The target is a hemerythrin-like domain-containing protein from Clostridium.

Target sequence: MIKWDNSYNIGIETIDEQHKYLFKLCRDLEILLETPNAIYKVDDALKIICDFRNYITYHFYYEEMYFSMVRYNYLADHIAEHKEFKKKILDINVSNFYKENYDELQTLINFLYGWIFEHITKKDINLKTLVE

Starting minibinder sequence: MKDIKELLEEVDEFMKENGLVLFSSDPNVESVEVIIENGEPTRVAYDENGKVLSKHSELDFLKIFLENPDKFPLGDKDMRRALEIRFKQLKKEQ

A model of the two together, with the target as the first chain:
Amino acid sequence: MIKWDNSYNIGIETIDEQHKYLFKLCRDLEILLETPNAIYKVDDALKIICDFRNYITYHFYYEEMYFSMVRYNYLADHIAEHKEFKKKILDINVSNFYKENYDELQTLINFLYGWIFEHITKKDINLKTLVE
Amino acid sequence: MKDIKELLEEVDEFMKENGLVLFSSDPNVESVEVIIENGEPTRVAYDENGKVLSKHSELDFLKIFLENPDKFPLGDKDMRRALEIRFKQLKKEQ
């Protein structure tokens, strides 16, 4: 079960709130797939994925701005990570969802959650050391 | 119904038209920094020769998001409310 834990906070309130919201979107997708009534799942999943894509775009913009202001040494690496994420999400073909093949939607959820979890716990956590 | 790939491409093109370079695969972007311009943090993107490719504040970016619901369909009310709160915070700081 996807769940926020306060140990994931990096100490930058605005970024921490953005991370919590991205987790919420991943949990919303997880709940949707666990729901027995499949008839409307694809349309609802696409809405959540669009919200995730829109919010992550804002989140990446905010991180790049914040990291530049504090002169974060790994800004170029962060930008490259953001570009790699976009490439991977563009490769996902969601049209198969309409064939009641929920394996691809589950694969997308696992990818989105895995990416944001690693992003927070392995990359953004380095900002704790700069703020401290 | 639109494919998420098609939606991402539409947003990328729209953002390029407005000079935003986030998620851009534009090879011309060499570096990014934040400067204070008119009391406002402003993100500036440069090419390899130091030429400015784009400038945008967070306020400019949030305006683009909030004013273009046909490009940014925010179906989650909590998400829109969070962005509106951030927008108000930034306007108050000006």

All structures and outcomes here are computed, so they describe predicted interface quality and rest on no experiment.

## Variant 1

What does p.Phe23Ala, in a binder loop, do to the starting design?

The predicted effect is strongly positive. The start cannot be placed reliably on the target, whereas the variant docks with Ala23 against target Ile79 and a backbone hydrogen bond to target Glu64. A methyl group probably allows a close approach that the phenyl ring obstructs. The substitution is carried forward.

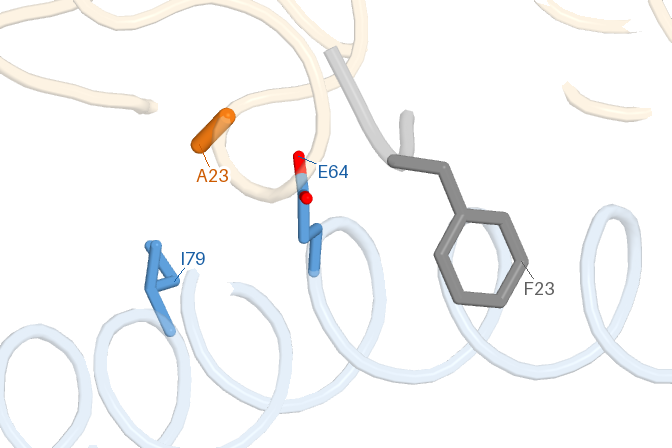
The p.Phe23Ala site, with the old binder laid onto the new pose, shows the old side chain in gray, the new one in orange and target Glu64 and Ile79 in blue. Throughout, dashed lines are the polar contacts of just the one model drawn; a bond that most other predictions lack is treated as absent in the text.

## Variant 2

How does p.Val34Asn + p.Phe61Asn, in the binder's first strand and second helix, compare with the best design so far?

It has a large negative predicted effect, leaving no reliable pose. Binder Val34 normally rests against target Met65, Ser68 and Met69, with a backbone hydrogen bond to Ser68, while binder Phe61 meets target Thr57, Tyr58 and Tyr61. Polar amides plausibly suit these largely nonpolar patches poorly, though either substitution could be responsible.

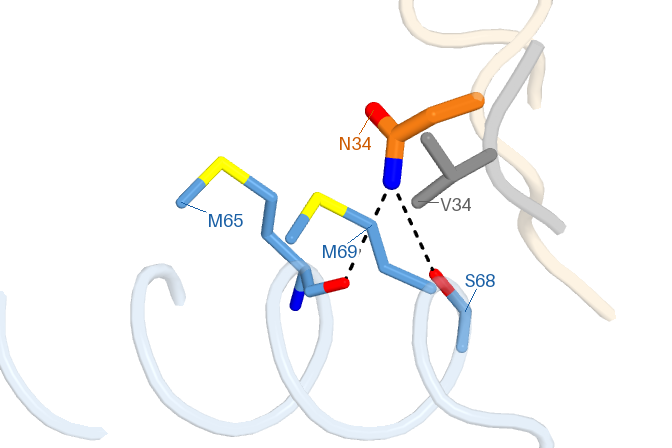
The p.Val34Asn site is shown with target Met65, Ser68 and Met69.

## Variant 3

What follows from p.Leu22Pro + p.Met79Leu, in a binder loop and the third helix?

The predicted effect is strongly negative, and the docking becomes uncertain. Beforehand, binder Leu22 touches target Tyr61, and binder Met79 lies among target Tyr21, Leu25 and Tyr55. Proline restricts the backbone, and leucine puts a branched side chain in place of a flexible one. Either might spoil the fit.

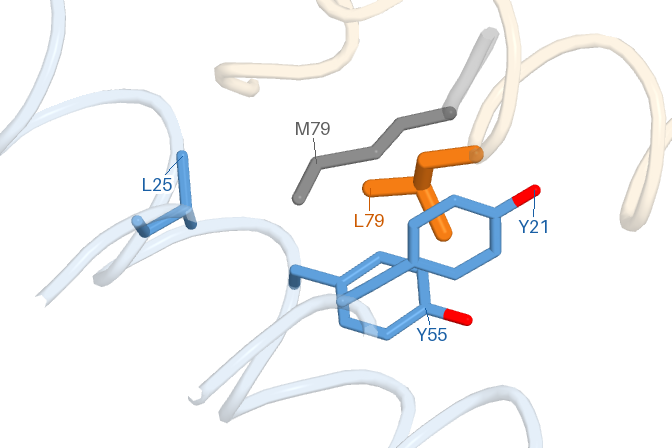
With the variant laid onto the earlier pose, p.Met79Leu appears beside target Tyr21, Leu25 and Tyr55.

## Variant 4

How does the binder fare with p.Phe61Ala + p.Gly75Ile, in its second helix and a later loop?

The predicted effect is large and negative, with no dependable placement on the target. Alanine removes the ring that covers target Thr57, Tyr58 and Tyr61. Isoleucine adds bulk where binder Gly75 comes close enough for a backbone hydrogen bond to target Asp51. Lost packing and a crowded loop are both plausible causes.

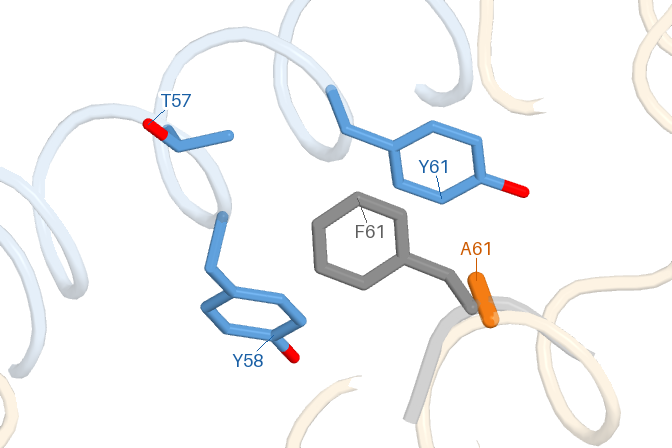
Target Thr57, Tyr58 and Tyr61 are drawn around p.Phe61Ala, with the variant laid onto the earlier pose.

## Variant 5

What happens when p.Phe72Ser alone alters a binder loop?

A strongly negative effect is predicted. Phe72 leans on target Asn54, but serine keeps no stable contact. Backbone hydrogen bonds from binder Met1 to target Tyr98 and binder Ser57 to target Tyr61 also disappear, suggesting that the ring helps seat the binder well beyond its own loop.

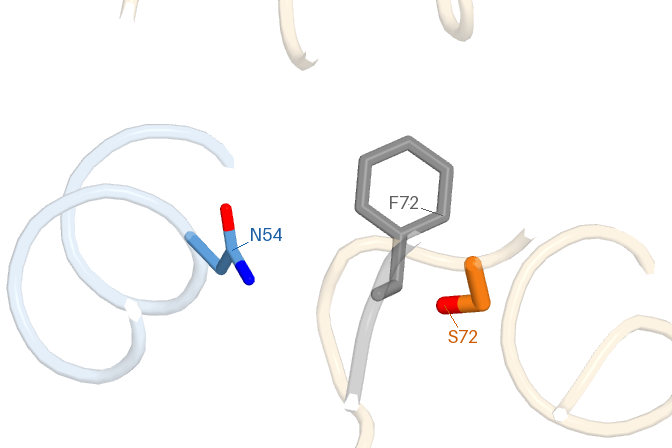
The p.Phe72Ser site is shown with target Asn54.

## Variant 6

Where does the pair of binder loop substitutions p.Ser24Ala + p.Leu74Lys lead?

Its predicted effect is negative. Ala24 keeps serine's backbone hydrogen bond to target Glu64 and its contact with target His82, and adds target Lys83. Leu74 only grazes target Asp51 and Asn54, while lysine brushes target Tyr55. The pose shifts, and binder Val34 loses its backbone hydrogen bond to target Ser68. That rearrangement may be the cost, but it cannot be assigned to either substitution.

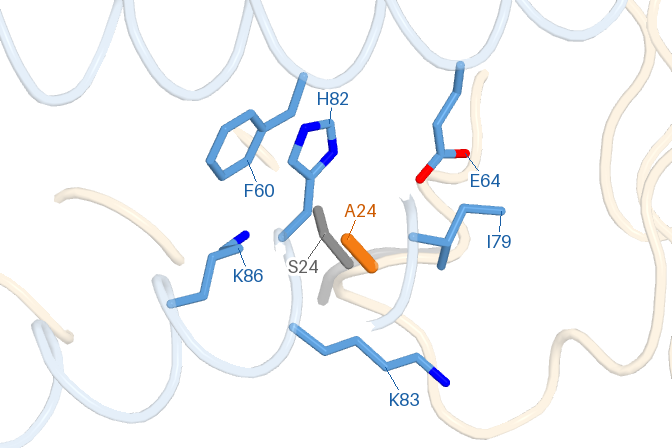
The p.Ser24Ala site appears with target Phe60, Glu64, Ile79, His82, Lys83 and Lys86.

## Variant 7

What does p.Met79Thr do in the binder's third helix?

The predicted effect is negative. Methionine reaches target Tyr21, Leu25 and Tyr55, whereas threonine meets target Glu17 and Tyr21. The shorter, more polar side chain seems unable to fill the same hydrophobic patch, and its branching near the backbone is generally less suited to a helix.

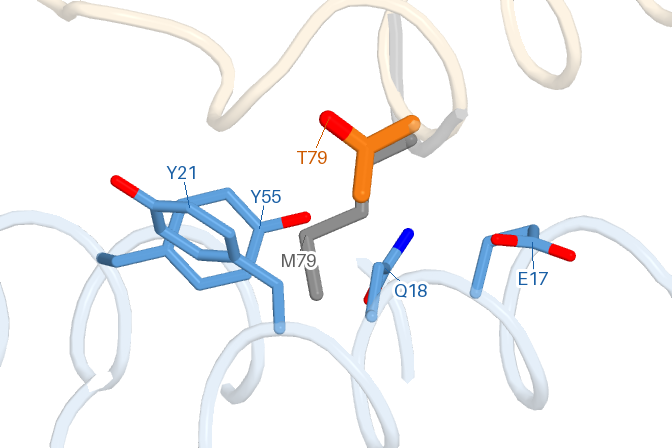
With the old binder laid onto the new pose, p.Met79Thr is shown beside target Glu17, Gln18, Tyr21 and Tyr55.

## Variant 8

How does the design respond when p.Ser24Thr adds a methyl group in a binder loop?

A negative effect is predicted. Threonine still touches target His82, but binder residues 23 and 24 both lose their backbone hydrogen bonds to target Glu64. The added branch probably keeps the loop from lying close enough to form them.

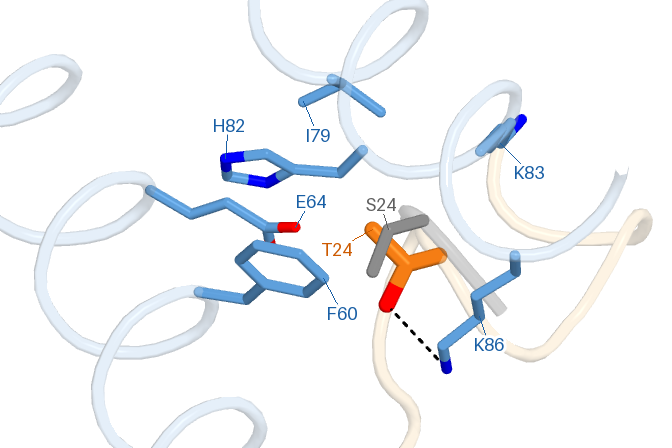
Target Phe60, Glu64, Ile79, His82, Lys83 and Lys86 are drawn around p.Ser24Thr.

## Variant 9

What comes of p.Ser25Trp + p.Phe72Glu, in separate binder loops?

Together they have a negative predicted effect. Trp25 trades serine's hydrogen bond to target Lys86 for packing against that lysine and target Phe60. Glu72 gives up phenylalanine's contact with target Asn54, and nearby binder Gly75 loses its backbone hydrogen bond to target Asp51. This echoes p.Phe72Ser, although the tryptophan's share is unknown.

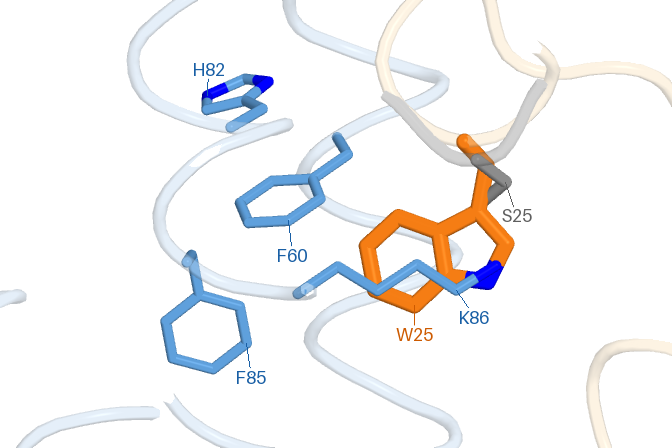
The p.Ser25Trp site is shown with target Phe60, His82, Phe85 and Lys86.

## Variant 10

How does p.Phe65Met, in the binder's second helix, compare with the best design so far?

The predicted effect is positive. Both side chains rest on target Asn54, and the binder's N-terminal end actually loses contacts with target Tyr98 and Ile89, so the contacts do not explain the gain. Flexible methionine may simply fit more easily than a rigid ring. It is carried forward with p.Phe23Ala.

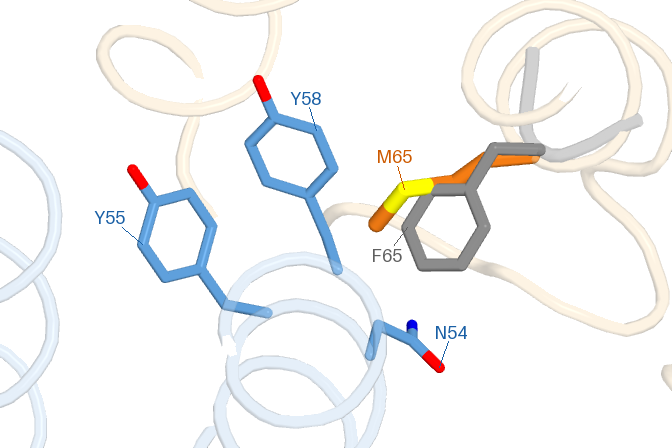
The p.Phe65Met site appears with target Asn54, Tyr55 and Tyr58.

## Variant 11

What happens when p.Ser25Asp puts a carboxylate in a binder loop?

The predicted effect is roughly neutral. Serine's hydrogen bond to target Lys86 becomes a salt bridge. Meanwhile, target Arg53 gains binder Asp12 as a partner but loses binder Leu7 and Glu10. These changes may offset each other, and serine stays.

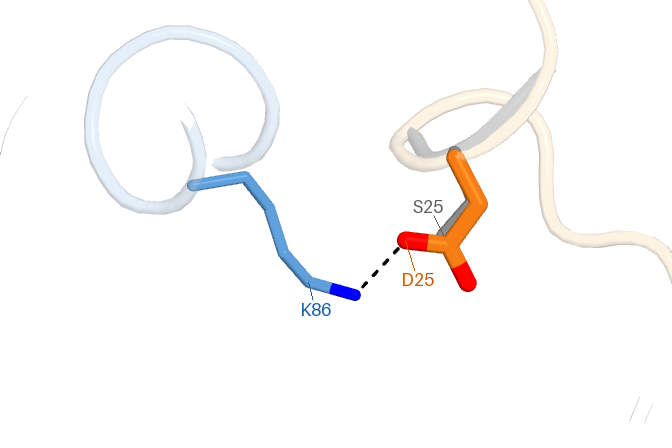
Target Lys86 is drawn beside p.Ser25Asp.

## Variant 12

What does p.Lys5Arg do in the binder's first helix?

Essentially no change is predicted. Arginine lies against target Leu90 just as lysine does, probably because both offer a hydrocarbon stalk beneath a charged tip. The best design so far keeps lysine.

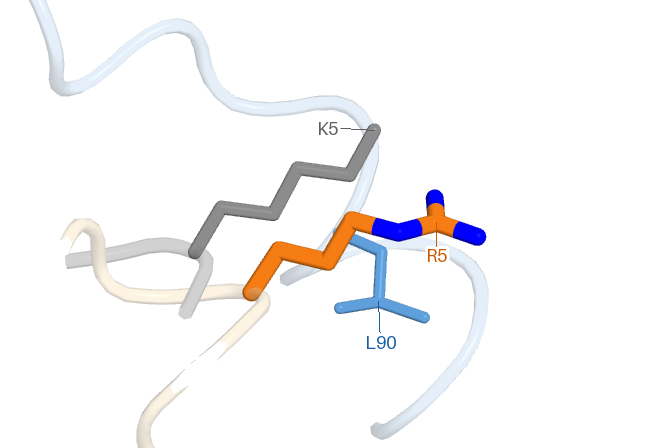
The p.Lys5Arg site is shown with target Leu90.

## Variant 13

How does the binder fare with p.Met79His in its third helix?

The predicted effect is strongly negative. In the best design so far, Met79 contacts target Tyr21, Asp51 and Tyr55. Histidine instead meets target Thr14, Gln18 and Tyr58, hydrogen bonding to target Glu17 and Tyr58. Farther away, binder Val32 loses its backbone hydrogen bond to target Ser68. The new polar contacts apparently cannot replace methionine's fit.

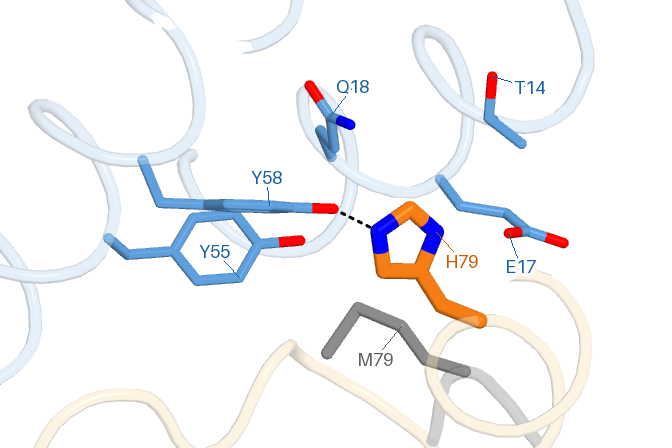
With the old binder laid onto the new pose, p.Met79His appears with target Thr14, Glu17, Gln18, Tyr55 and Tyr58.

## Variant 14

What follows when p.Leu22Ala shortens a side chain in a binder loop?

A large negative effect is predicted, and no trustworthy pose remains. Leu22 reaches target Tyr61, which alanine is probably too short to do. Together with the earlier proline variant, this suggests that position 22 needs nonpolar bulk, even though its neighbor at 23 does well with alanine.

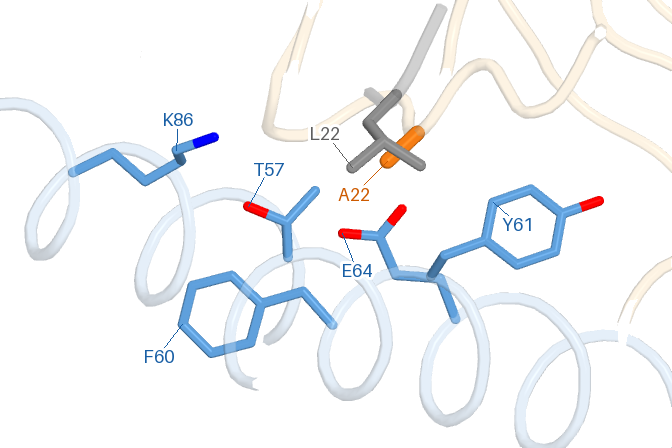
Target Thr57, Phe60, Tyr61, Glu64 and Lys86 are drawn around p.Leu22Ala.

## Variant 15

What comes of p.Glu9Leu + p.Ser24Ala, in the binder's first helix and the following loop?

The pair has a positive predicted effect and is carried forward. Leu9 touches target Leu90 as glutamate does, and may be a better chemical match for it. Ala24 preserves the backbone hydrogen bond to target Glu64 and the contact with target His82. Neither substitution is tested alone, but alanine is evidently tolerated here, which casts some suspicion on p.Leu74Lys in variant 6.

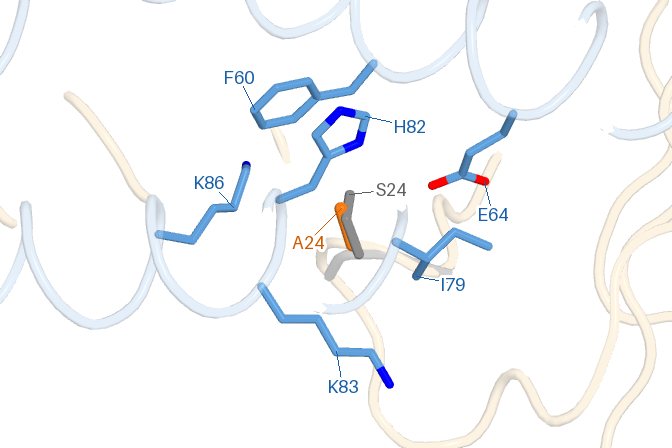
The p.Ser24Ala site is shown with target Phe60, Glu64, Ile79, His82, Lys83 and Lys86.

## Variant 16

How does the design respond to p.Ala23Lys in the same binder loop?

The predicted effect is large and negative. Lysine retains the backbone hydrogen bond to target Glu64 and the contact with target Ile79, so local contacts do not explain it. However, binder Leu7 and Glu10 lose their bonds to target Arg53. As with the original phenylalanine, a large side chain here may disturb how the whole binder sits.

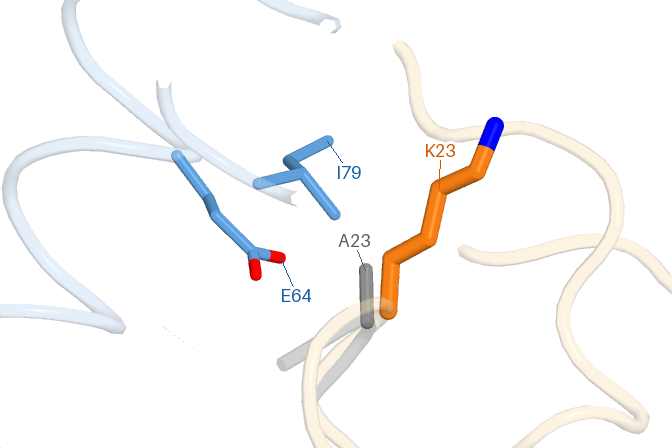
The p.Ala23Lys site appears with target Glu64 and Ile79.

## Variant 17

What does p.Glu58Leu do in the binder's second helix?

It has a strongly negative predicted effect. Binder Glu58 hydrogen bonds to target Tyr58, makes a backbone hydrogen bond with target Tyr61 and lies against target Tyr62. With leucine, the binder adopts another pose, in which this residue merely skims target Ser68. Leucine's side chain cannot hydrogen bond, so a polar anchor is probably lost.

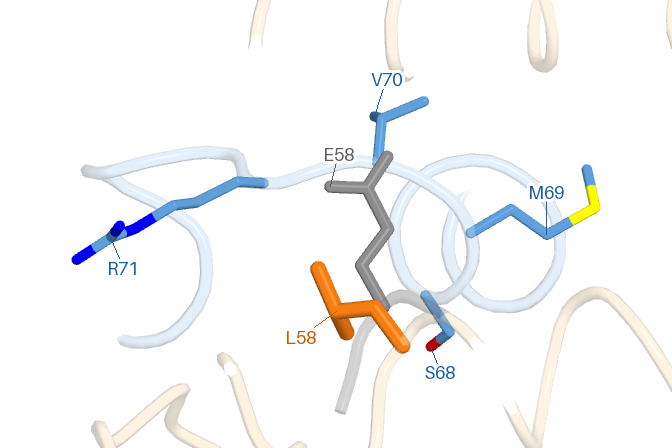
With the old binder laid onto the new pose, p.Glu58Leu is shown with target Ser68, Met69, Val70 and Arg71.

## Variant 18

Where does p.Leu9Lys + p.Phe61Val, in the binder's first and second helices, lead?

The predicted effect is negative. Lys9 does not maintain leucine's contact with target Leu90. Binder Val61 still touches target Tyr61 but no longer reaches target Thr57 or Tyr58. Reduced nonpolar coverage is a likely cause, though the two contributions cannot be separated.

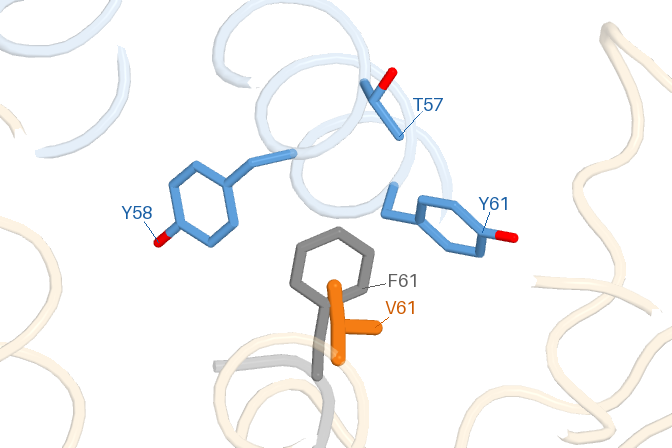
Target Thr57, Tyr58 and Tyr61 are drawn around p.Phe61Val.

## Variant 19

What happens with p.Phe72Leu + p.Pro73Val, at adjacent binder loop positions?

A strongly negative effect is predicted, and the binder docks differently. Phe72 ordinarily touches target Asn54, while Pro73 sits against target Cys50 and makes a backbone hydrogen bond with Asn54. Neither replacement holds a lasting contact. Since both are nonpolar, the loop probably depends on the aromatic ring's shape, proline's rigidity or both.

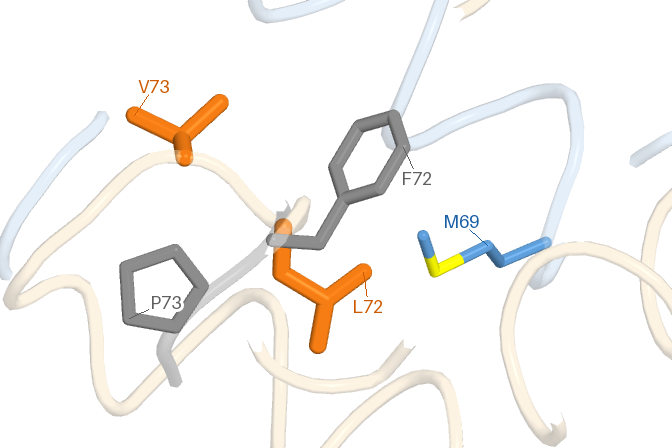
With the old binder laid onto the new pose, p.Phe72Leu + p.Pro73Val appears with target Met69.

## What the target favors

The best design overall is variant 15, which carries p.Glu9Leu + p.Phe23Ala + p.Ser24Ala + p.Phe65Met. Their combined predicted effect is strongly positive relative to the start, and the interface is modelled with confidence.

Final sequence: MKDIKELLLEVDEFMKENGLVLAASDPNVESVEVIIENGEPTRVAYDENGKVLSKHSELDFLKIMLENPDKFPLGDKDMRRALEIRFKQLKKEQ

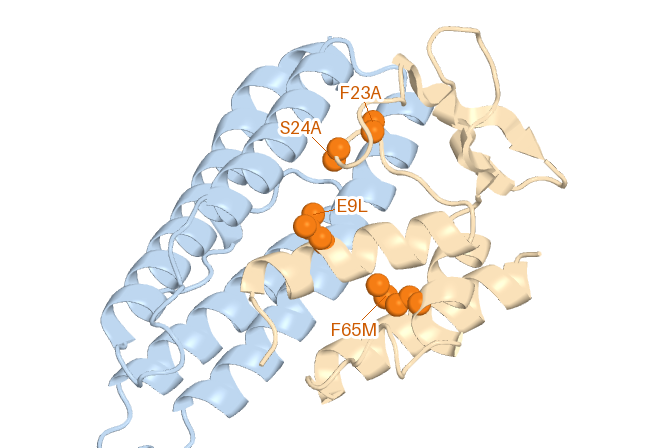
The final complex shows the target in pale blue and the binder in pale orange, with side chains that differ from the start as orange spheres.

The predictions favor small side chains at binder positions 23 and 24, where the backbone approaches target Glu64, and alanine at 23 gives the clearest single gain. Around target Tyr61 they favor nonpolar bulk from binder Leu22 and probably Phe61, with binder Glu58 supplying a hydrogen bond to target Tyr58. Near target Asn54, binder Phe72 and Met65 are preferred, and flexible, nonpolar binder Met79 suits target Tyr21 and Tyr55.

Support for binder Leu9, Val34, Pro73 and Gly75 is less direct, since it comes from paired substitutions. The final model also has salt bridges from binder Glu10, Asp12, Arg43 and Asp76 to target Arg53, Lys86, Glu64 and Lys24, respectively, though no variant tests those binder positions.

The predictions disfavor bulk at binder position 23, branching at 24, trimming Leu22, removing the ring at 72, leucine at 58 and polar residues at 79. They favor keeping the whole interface seated over adding a local hydrogen bond or salt bridge at the expense of contacts elsewhere.